How does a binder grip a surface where greasy side chains sit right beside charged ones? It has to cover the first kind without burying the second away from water and unpaired. That is the problem posed by our target, a DUF985 domain-containing protein from Corallococcus, whose strands, loops and helix mix leucines with glutamates and arginines at this site.

Here is the target: MVEELVRRLDLKPHPEGGYYRETYRAAFQVQTLRGRRSAGTAIYYLLQRGEFSAWHRVVGADELWLFHDGEPMALHLVHEDGRLESPVLGRDVTQGHQPQVLVPAGVLQAAEPLGAYTLVGCTVSPGFEFADFELPEAEAMVARHPAHEALLRRFAKAGPR

And here is our starting binder, a nanobody: QVQLQESGGGLVQPGGSLRLSCAASGRTDGIIYMSWFRQAPGKEREFVAVAYWIGDATFYADSVQGRFTVSRDDAKNTVYLQMNSLKPEDTAVYYCAILQRVEESTYKEYWGQGTQVTVSA

Co-folded model of the target and the binder:
């Protein structure tokens, strides 16, 4: 199933983990404090068992995660003020799953699928540019949010020693 | 609030096995997951394994994959860590942690006191 999804949706590896493809980039541009950006972008994003979306943030743009298919996904958010949220992205509202989750600009986010795979959409407004993407080192995140050290280390990208 | 108690640590020879338990008591509703971390002397605390209550999923650090198994007993609000083929580098204090939804938009992480595992060469 996962191999077929990657092939059929033409997905490529993402620096944070998993597979993605940009499906939408608005032709209309807006001026932001960080330069000109498309008005919005959207991607498919796929995580399979054993993969995770490493802790990252998008500066200057909000992101929506939209459940599409597969098993539920744990999505962990550490807000700039240190507040932790851990919604479960999924289709079954009666079990407390959220079919979409907002990640505000600057909020640290990490995710892992709770089964064989999860396919989602991610929209970014204003549109995503890698210049806005940050993949912080574990030590920097822990220094800022020591209360969440264990969770921050679990999904940190492996980096230099 | 929830309270966590680890047990089952001890001294074991390389190649041996131990089974750790972590029992949650007090407020036990809203569990998202229970996990195991460990901390060796002079090292940072590191992830070992997790059991989610939602989705019935388990995950492991690469260093223990295939040797350790995490399981849960929902009726007892208890998670177990079966550790097989133990190595001296598995020597550490093992901590249980829980991620719990305590209010609609509020999640908190709680920690146990730890249990010592020593694998003597």
């Amino acid at each position: 199933m996962v191999e077929e999804l990657v092939r059929r949706l033409d997905l490529k590896p993402h620096p944070e983990g998993g597979y993605y493809r940009e499906t939408y980039r608005a032709a209309f541009q807006v001026q932001t404090l960080r330069g000109r950006r498309s008005a919005g972008t959207a991607i498919y994003y796929l995580l399979q068992r054993g993969e995770f979306s490493a802790w990252h943030r998008v500066v200057g743009a909000d992101e929506l995660w939209l459940f599409h298919d597969g098993e539920p996904m744990a999505l962990h958010l550490v807000h700039e003020d240190g507040r932790l949220e851990s919604p479960v992205l999924g289709r079954d509202v009666t079990q407390g799953h959220q079919p979409q989750v907002l990640v505000p600009a600057g909020v640290l986010q990490a995710a892992e699928p709770l089964g064989a795979y999860t396919l989602v959409g991610c929209t970014v407004s204003p549109g995503f540019e890698f210049a806005d993407f940050e993949l912080p080192e574990a030590e920097a995140m822990v220094a800022r949010h020591p209360a969440h050290e264990a969770l921050l280390r679990r999904f940190a990208k492996a980096g230099p020693r | 609030q929830v309270q966590l108690q680890e047990s089952g640590g001890g001294l074991v020879q390389p190649g041996g096995s131990l089974r750790l338990s972590c029992a949650a008591s007090g407020r036990t509703d809203g569990i998202i997951y229970m996990s195991w971390f460990r901390q060796a002397p002079g090292k940072e605390r590191e992830f070992v394994a997790v059991a989610y209550w939602i989705g019935d999923a388990t995950f492991y650090a690469d260093s223990v994959q295939g040797r350790f198994t995490v399981s849960r007993d929902d009726a007892k609000n208890t998670v177990y860590l079966q550790m097989n083929s133990l190595k001296p580098e598995d020597t550490a204090v093992y901590y249980c942690a829980i991620l719990q939804r305590v209010e609609e938009s509020t999640y908190k992480e709680y920690w146990g006191q730890g249990t010592q595992v020593t694998v003597s060469a």

Residues are numbered sequentially along each chain, not by an antibody scheme. Every verdict on binding is computed from predicted structures, and nothing is measured. Each design is made from the best one so far, the parent, and compared with it.

## Design 1: position 33

In this binder, changing tyrosine 33 to arginine sharply reduces predicted binding. The tyrosine, in CDR1, rests against Leu151 in the target's helix, and with arginine the binder can no longer be placed reliably. A charged group is probably a poor substitute for a ring beside that leucine.

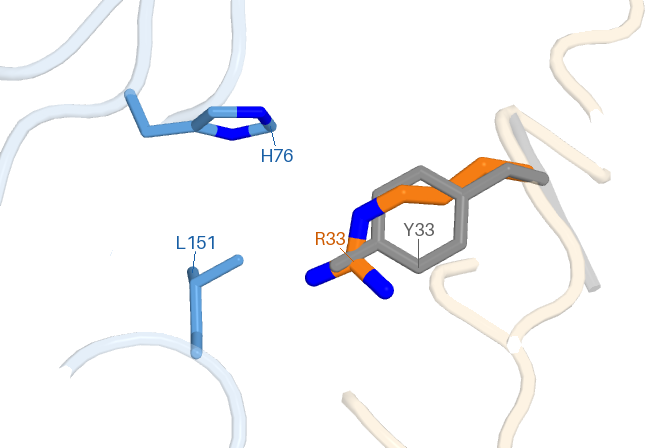
Tyrosine 33 (gray) to arginine (orange), overlaid on the parent's pose, with target His76 and Leu151 in blue. In every panel, a dashed line is a polar contact in that particular model; a bond that most other predictions lack is treated as absent in the text.

## Design 2: position 109

If the binder acquires the edit glutamate 109 to leucine, we expect a less stable complex. This CDR3 glutamate only grazes target Ala147, His148, Ala150 and Leu151, yet the variant has no dependable docking geometry. Perhaps this edge of the interface prefers a polar group.

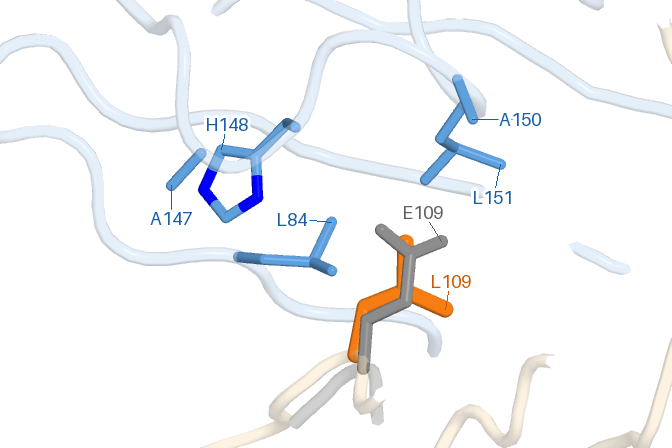
Glutamate 109 to leucine, with target Leu84, Ala147, His148, Ala150 and Leu151.

## Design 3: position 53

Modelling tryptophan 53 to arginine suggests far poorer binding. The tryptophan makes no consistent contact with the target, so contacts don't explain why the complex becomes uncertain. It may support the shape of its own loop, CDR2.

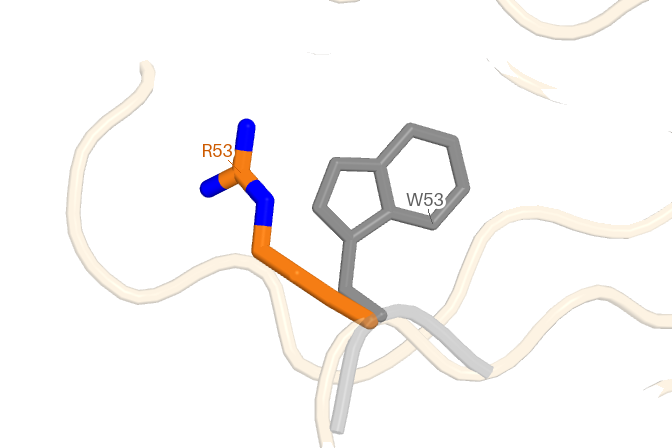
Tryptophan 53 to arginine, with no target residue near enough to draw.

## Design 4: position 55

If we change glycine 55 to aspartate, we see looser predicted binding. This CDR2 glycine lies just within reach of target Leu114, and with aspartate the binder's position is in doubt. A carboxylate likely makes an unwelcome neighbour for that leucine.

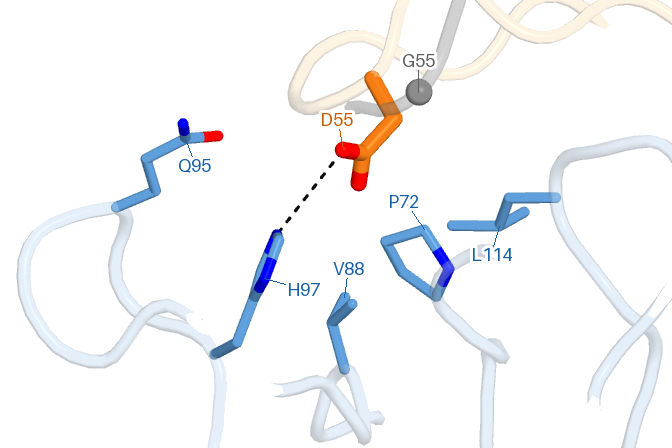
Glycine 55 to aspartate, with target Pro72, Val88, Gln95, His97 and Leu114.

## Design 5: positions 57 and 59

The variant with alanine 57 to aspartate and phenylalanine 59 to alanine loses a great deal of predicted affinity. In the parent, both CDR2 residues lean on target Leu114, and the phenylalanine also meets target Glu112. No convincing complex emerges afterwards. The added charge, the missing ring or both could be responsible.

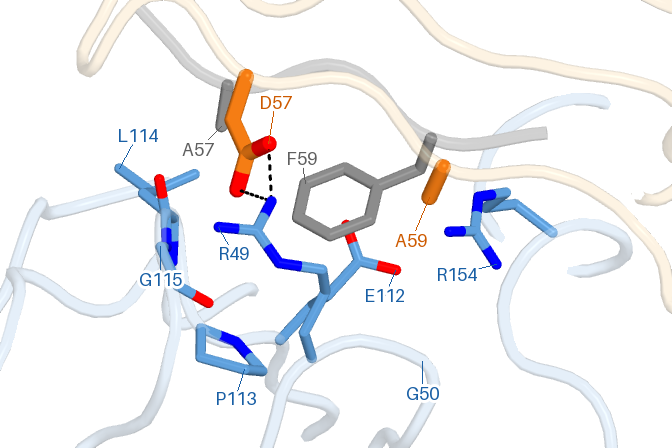
Alanine 57 to aspartate and phenylalanine 59 to alanine, with target residues including Arg49, Glu112 and Leu114.

## Design 6: position 55

Versus the parent, glycine 55 to leucine is predicted to bind better. Where glycine hardly reaches target Leu114, leucine nestles against both it and target Pro72. Set beside the aspartate result, this suggests that these target loops offer room for a side chain and prefer a nonpolar one. This design becomes the parent.

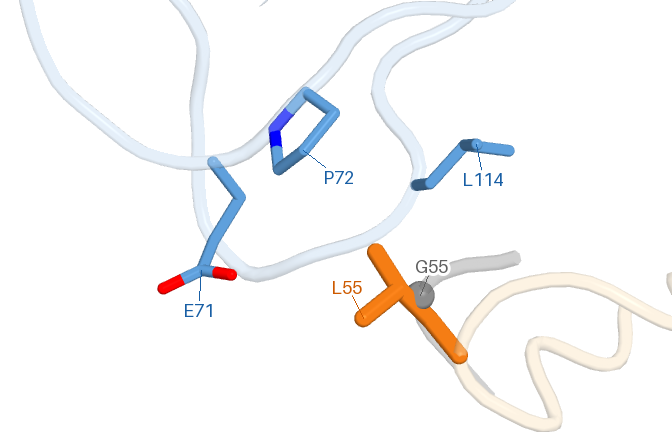
Glycine 55 to leucine, with target Glu71, Pro72 and Leu114.

## Design 7: positions 33 and 105

In this binder, tyrosine 33 to phenylalanine together with serine 105 to threonine reduces computed binding. Phenylalanine settles onto target Leu151, which this parent's tyrosine only brushes. In CDR3, threonine skims target Arg83, Leu84 and Glu85 just as serine does. New contacts appear elsewhere, including a salt bridge from binder Arg45 to target Glu149, so the contacts don't account for the loss.

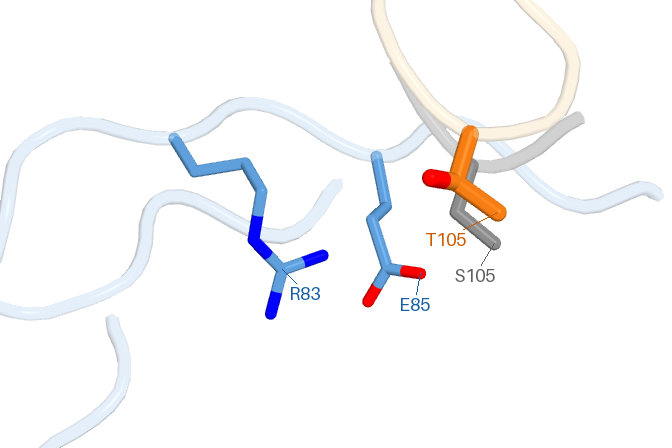
Serine 105 to threonine, with target Arg83 and Glu85.

## Design 8: position 97

Assuming we take alanine 97 to tryptophan, the modelled complex is less stable. This alanine, at the base of CDR3, has no lasting target contact, and tryptophan only just reaches target Leu151. Binder Tyr33 and Glu109 gain some packing, so the cost may lie in fitting a bulky ring into the nanobody itself.

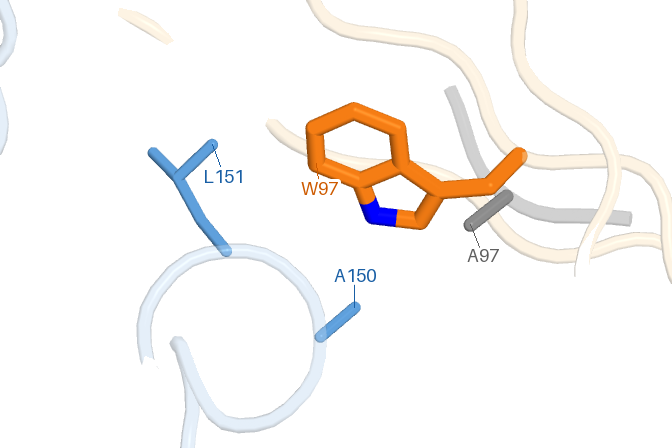
Alanine 97 to tryptophan, with target Ala150 and Leu151.

## Design 9: position 33

Evaluating tyrosine 33 to threonine points to much poorer predicted binding. The parent's tyrosine only lightly touches target His76 and Leu151, but with threonine the binder finds no clear placement. Since arginine also fares badly, the ring may fill space here in a way neither replacement can.

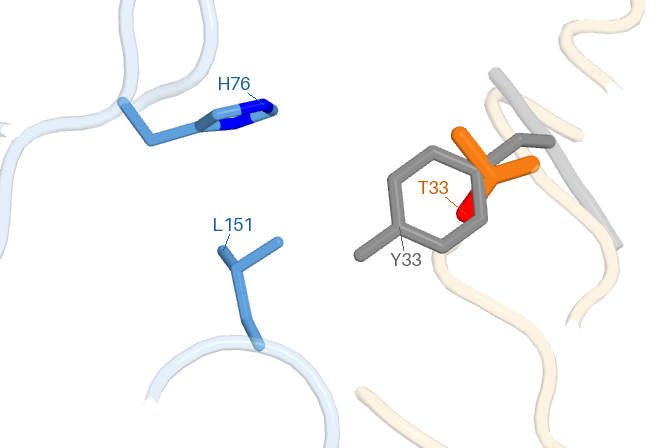
Tyrosine 33 to threonine, with target His76 and Leu151.

## Design 10: position 59

If we introduce phenylalanine 59 to serine, the prediction is much looser binding. The ring lies against target Arg49, Glu112 and Leu114, and without it the docking is unreliable. This time the edit stands alone, and we can infer that a small polar side chain cannot cover the leucine and the carbon stems of its charged neighbours.

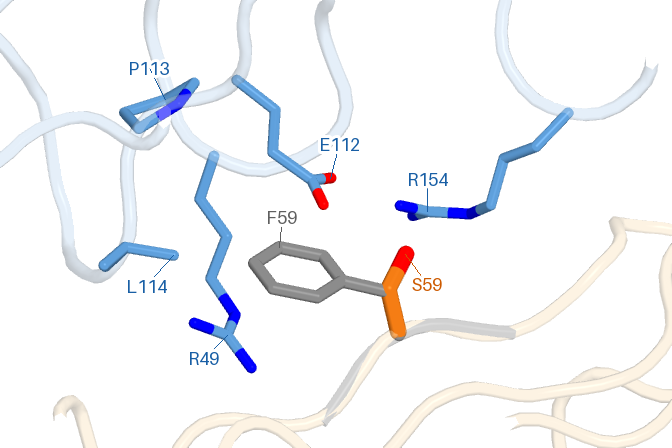
Phenylalanine 59 to serine, overlaid on the parent's pose, with target residues including Arg49, Glu112 and Leu114.

## Design 11: position 107

The tyrosine 107 to lysine variant suffers a large loss of predicted affinity. This CDR3 tyrosine lies along target Leu84, Glu85 and Ser86, with a hydrogen bond from its backbone to that of Leu84. Lysine leaves the complex ill defined despite the nearby glutamate. Its long, charged chain may disturb that backbone pairing.

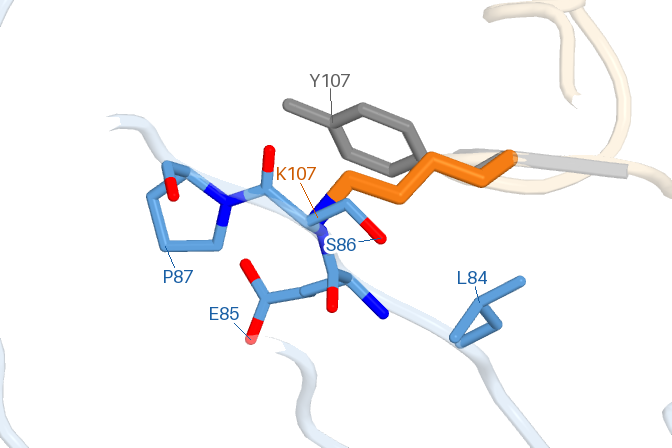
Tyrosine 107 to lysine, overlaid on the parent's pose, with target Leu84 through Pro87.

## Design 12: position 101

Compared with the parent, arginine 101 to glutamine is expected to bind better. Neither residue at this CDR3 position holds a contact with the target, although binder Leu55 now also meets target Glu71. The benefit seems indirect, and the contacts leave its cause open. We carry Gln101 forward with Leu55.

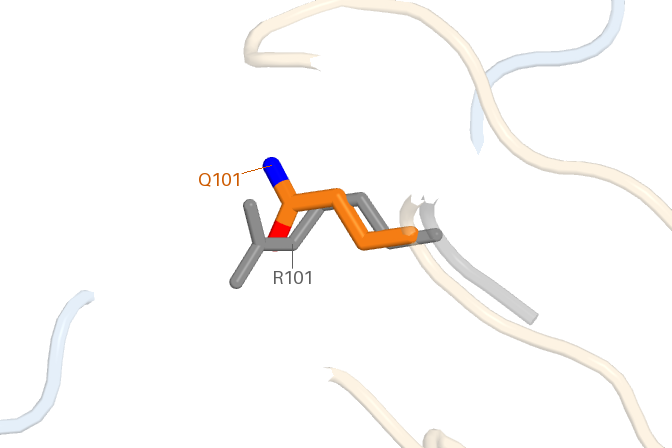
Arginine 101 to glutamine, with no target residue close enough to show.

## Design 13: positions 57 and 99

Here, alanine 57 to phenylalanine plus leucine 99 to tryptophan greatly reduces modelled binding. The alanine sits on target Leu114, while the CDR3 leucine grazes target His76, Leu84 and Ser86. With both enlarged, no trustworthy arrangement is found. Crowding is plausible, but we can't say at which position.

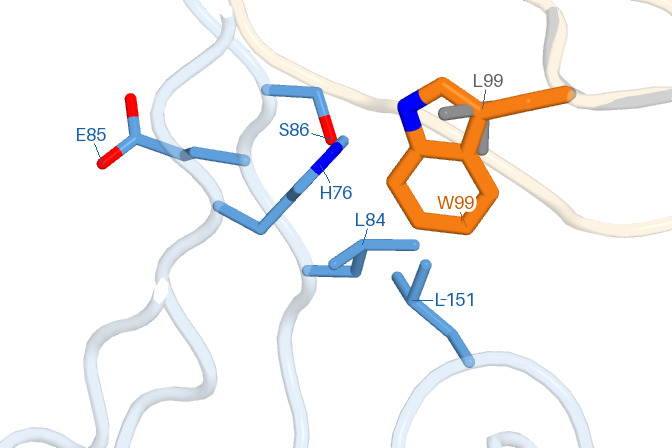
Leucine 99 to tryptophan, overlaid on the parent's pose, with target residues including His76, Leu84 and Ser86.

## Design 14: position 106

Supposing we change threonine 106 to aspartate, the complex is predicted to be about as stable as before. Either residue at this CDR3 position just skims target Arg83 and Leu84, and aspartate forms no salt bridge with the arginine. Binder Glu109 gains packing against target Leu84 and a hydrogen bond to target His148, with no clear benefit. We keep the parent.

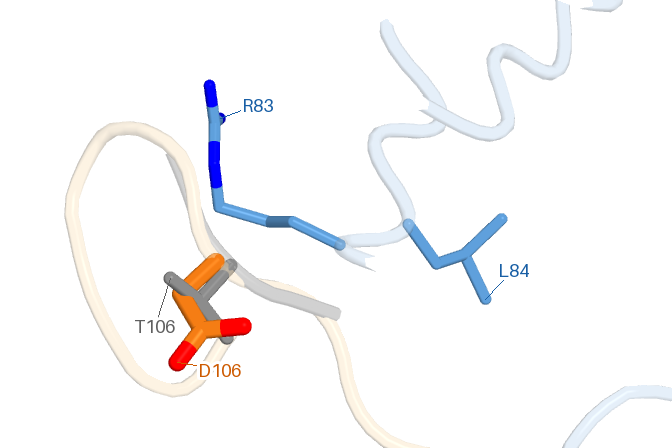
Threonine 106 to aspartate, with target Arg83 and Leu84.

## Design 15: position 52

Modelling tyrosine 52 to alanine indicates far weaker binding. This CDR2 tyrosine covers target Ala74, Glu112 and Leu114 and hydrogen-bonds to that glutamate. With alanine, the binder's placement becomes unclear. A ring tipped with a hydroxyl appears well matched to this partly greasy, partly charged patch.

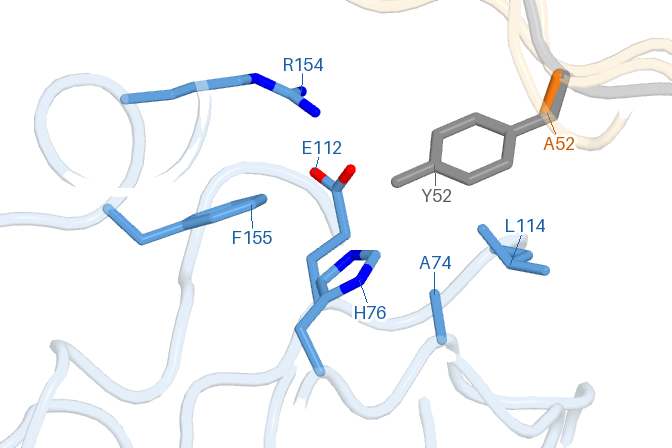
Tyrosine 52 to alanine, overlaid on the parent's pose, with target residues including Ala74, Glu112 and Leu114.

## Design 16: positions 33 and 99

If we combine tyrosine 33 to phenylalanine with leucine 99 to isoleucine, we get much looser computed binding. Light touches become firmer ones, phenylalanine against target His76 and Leu151, and isoleucine against target Leu84. Binder Glu109 also gains contacts, while binder Leu55 loses target Glu71. That hardly explains so large a drop. Both designs with Phe33 fall behind, but neither isolates the missing hydroxyl.

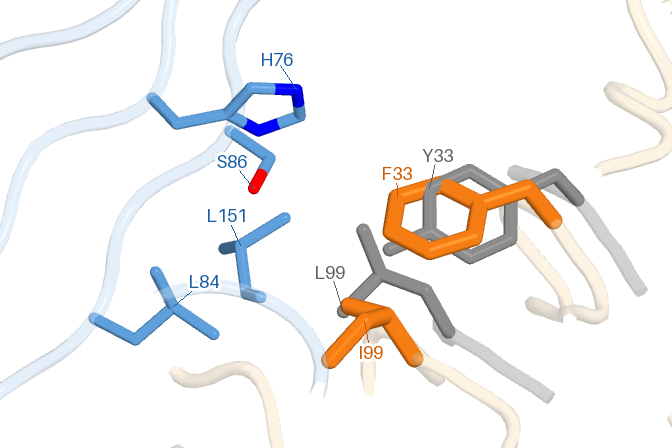
Tyrosine 33 to phenylalanine and leucine 99 to isoleucine, with target His76, Leu84, Ser86 and Leu151.

## Design 17: positions 52 and 105

The variant carrying tyrosine 52 to isoleucine and serine 105 to arginine loses much of its predicted affinity. Isoleucine merely brushes target Glu112 and Arg154, and the tyrosine's hydrogen bond is gone. Binder Leu55 and Ala57 lose packing too. Position 105 trades a backbone hydrogen bond to target Arg83 for a salt bridge with target Glu85, and binder Tyr33 gains hydrogen bonds to target His76 and Glu112. These additions apparently cannot offset a loosened CDR2, though either edit may contribute to the loss.

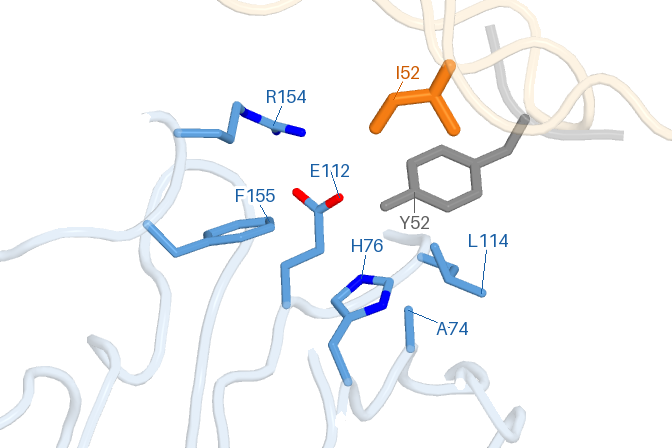
Tyrosine 52 to isoleucine, with target residues including Ala74, Glu112, Leu114 and Arg154.

## Design 18: positions 54 and 107

Against the parent, isoleucine 54 to valine with tyrosine 107 to serine is predicted to bind better. In CDR2, valine stays on target Leu114 and exchanges target Val88 for Pro72. Serine gives up the tyrosine's packing against target Glu85 and Ser86, but retains both the packing and the backbone hydrogen bond with target Leu84. That pairing may matter more than the ring. We can't divide the credit, and both edits are kept.

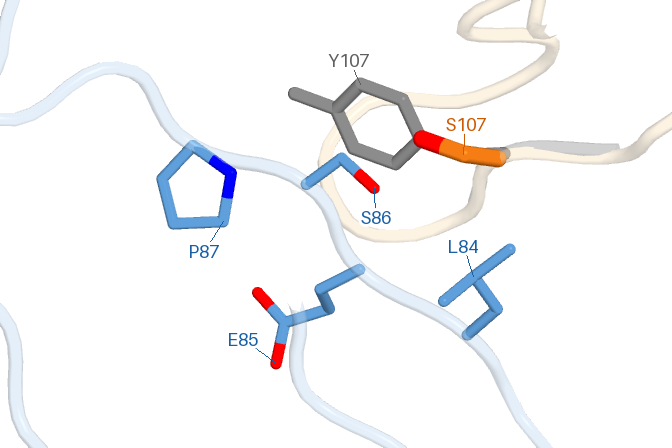
Tyrosine 107 to serine, with target Leu84 through Pro87.

## What this target wants

The best design overall carries isoleucine 54 to valine, glycine 55 to leucine, arginine 101 to glutamine and tyrosine 107 to serine. It is predicted to bind far better than the start, with a confidently modelled interface.

Here is its sequence: QVQLQESGGGLVQPGGSLRLSCAASGRTDGIIYMSWFRQAPGKEREFVAVAYWVLDATFYADSVQGRFTVSRDDAKNTVYLQMNSLKPEDTAVYYCAILQQVEESTSKEYWGQGTQVTVSA

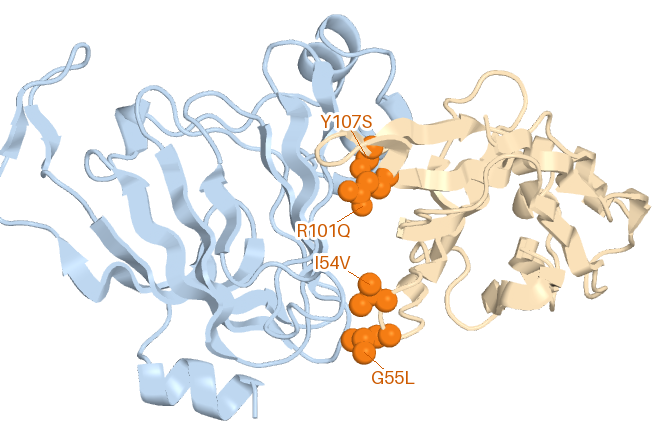
The final complex, with the target pale blue, the binder pale orange and side chains that differ from the start as orange spheres.

The predictions favor a largely nonpolar CDR2 gathered around target Leu114. On the binder, that means tyrosine at 52 to hydrogen-bond with target Glu112, aliphatic side chains at 54 and 55, and an aromatic ring at 59. Binder Ala57 completes the cluster, though it is never edited alone.

In CDR3, they favor backbone hydrogen bonds from binder positions 105 and 107 to target Arg83 and Leu84, for which serines suffice, and glutamine over arginine at binder position 101. The framework, unedited throughout, holds the target's helix: binder Phe37 and Trp111 meet target Ala150, binder Phe47 meets target Arg154, and binder Glu44 pairs with target Arg153.

Finally, the predictions favor keeping binder Tyr33, Trp53 and Glu109, however sparse their contacts look. They argue against shrinking the binder's rings at 52 and 59, adding bulk at 97, or placing a positive charge at 33, 53 or 107 or a negative one at 55.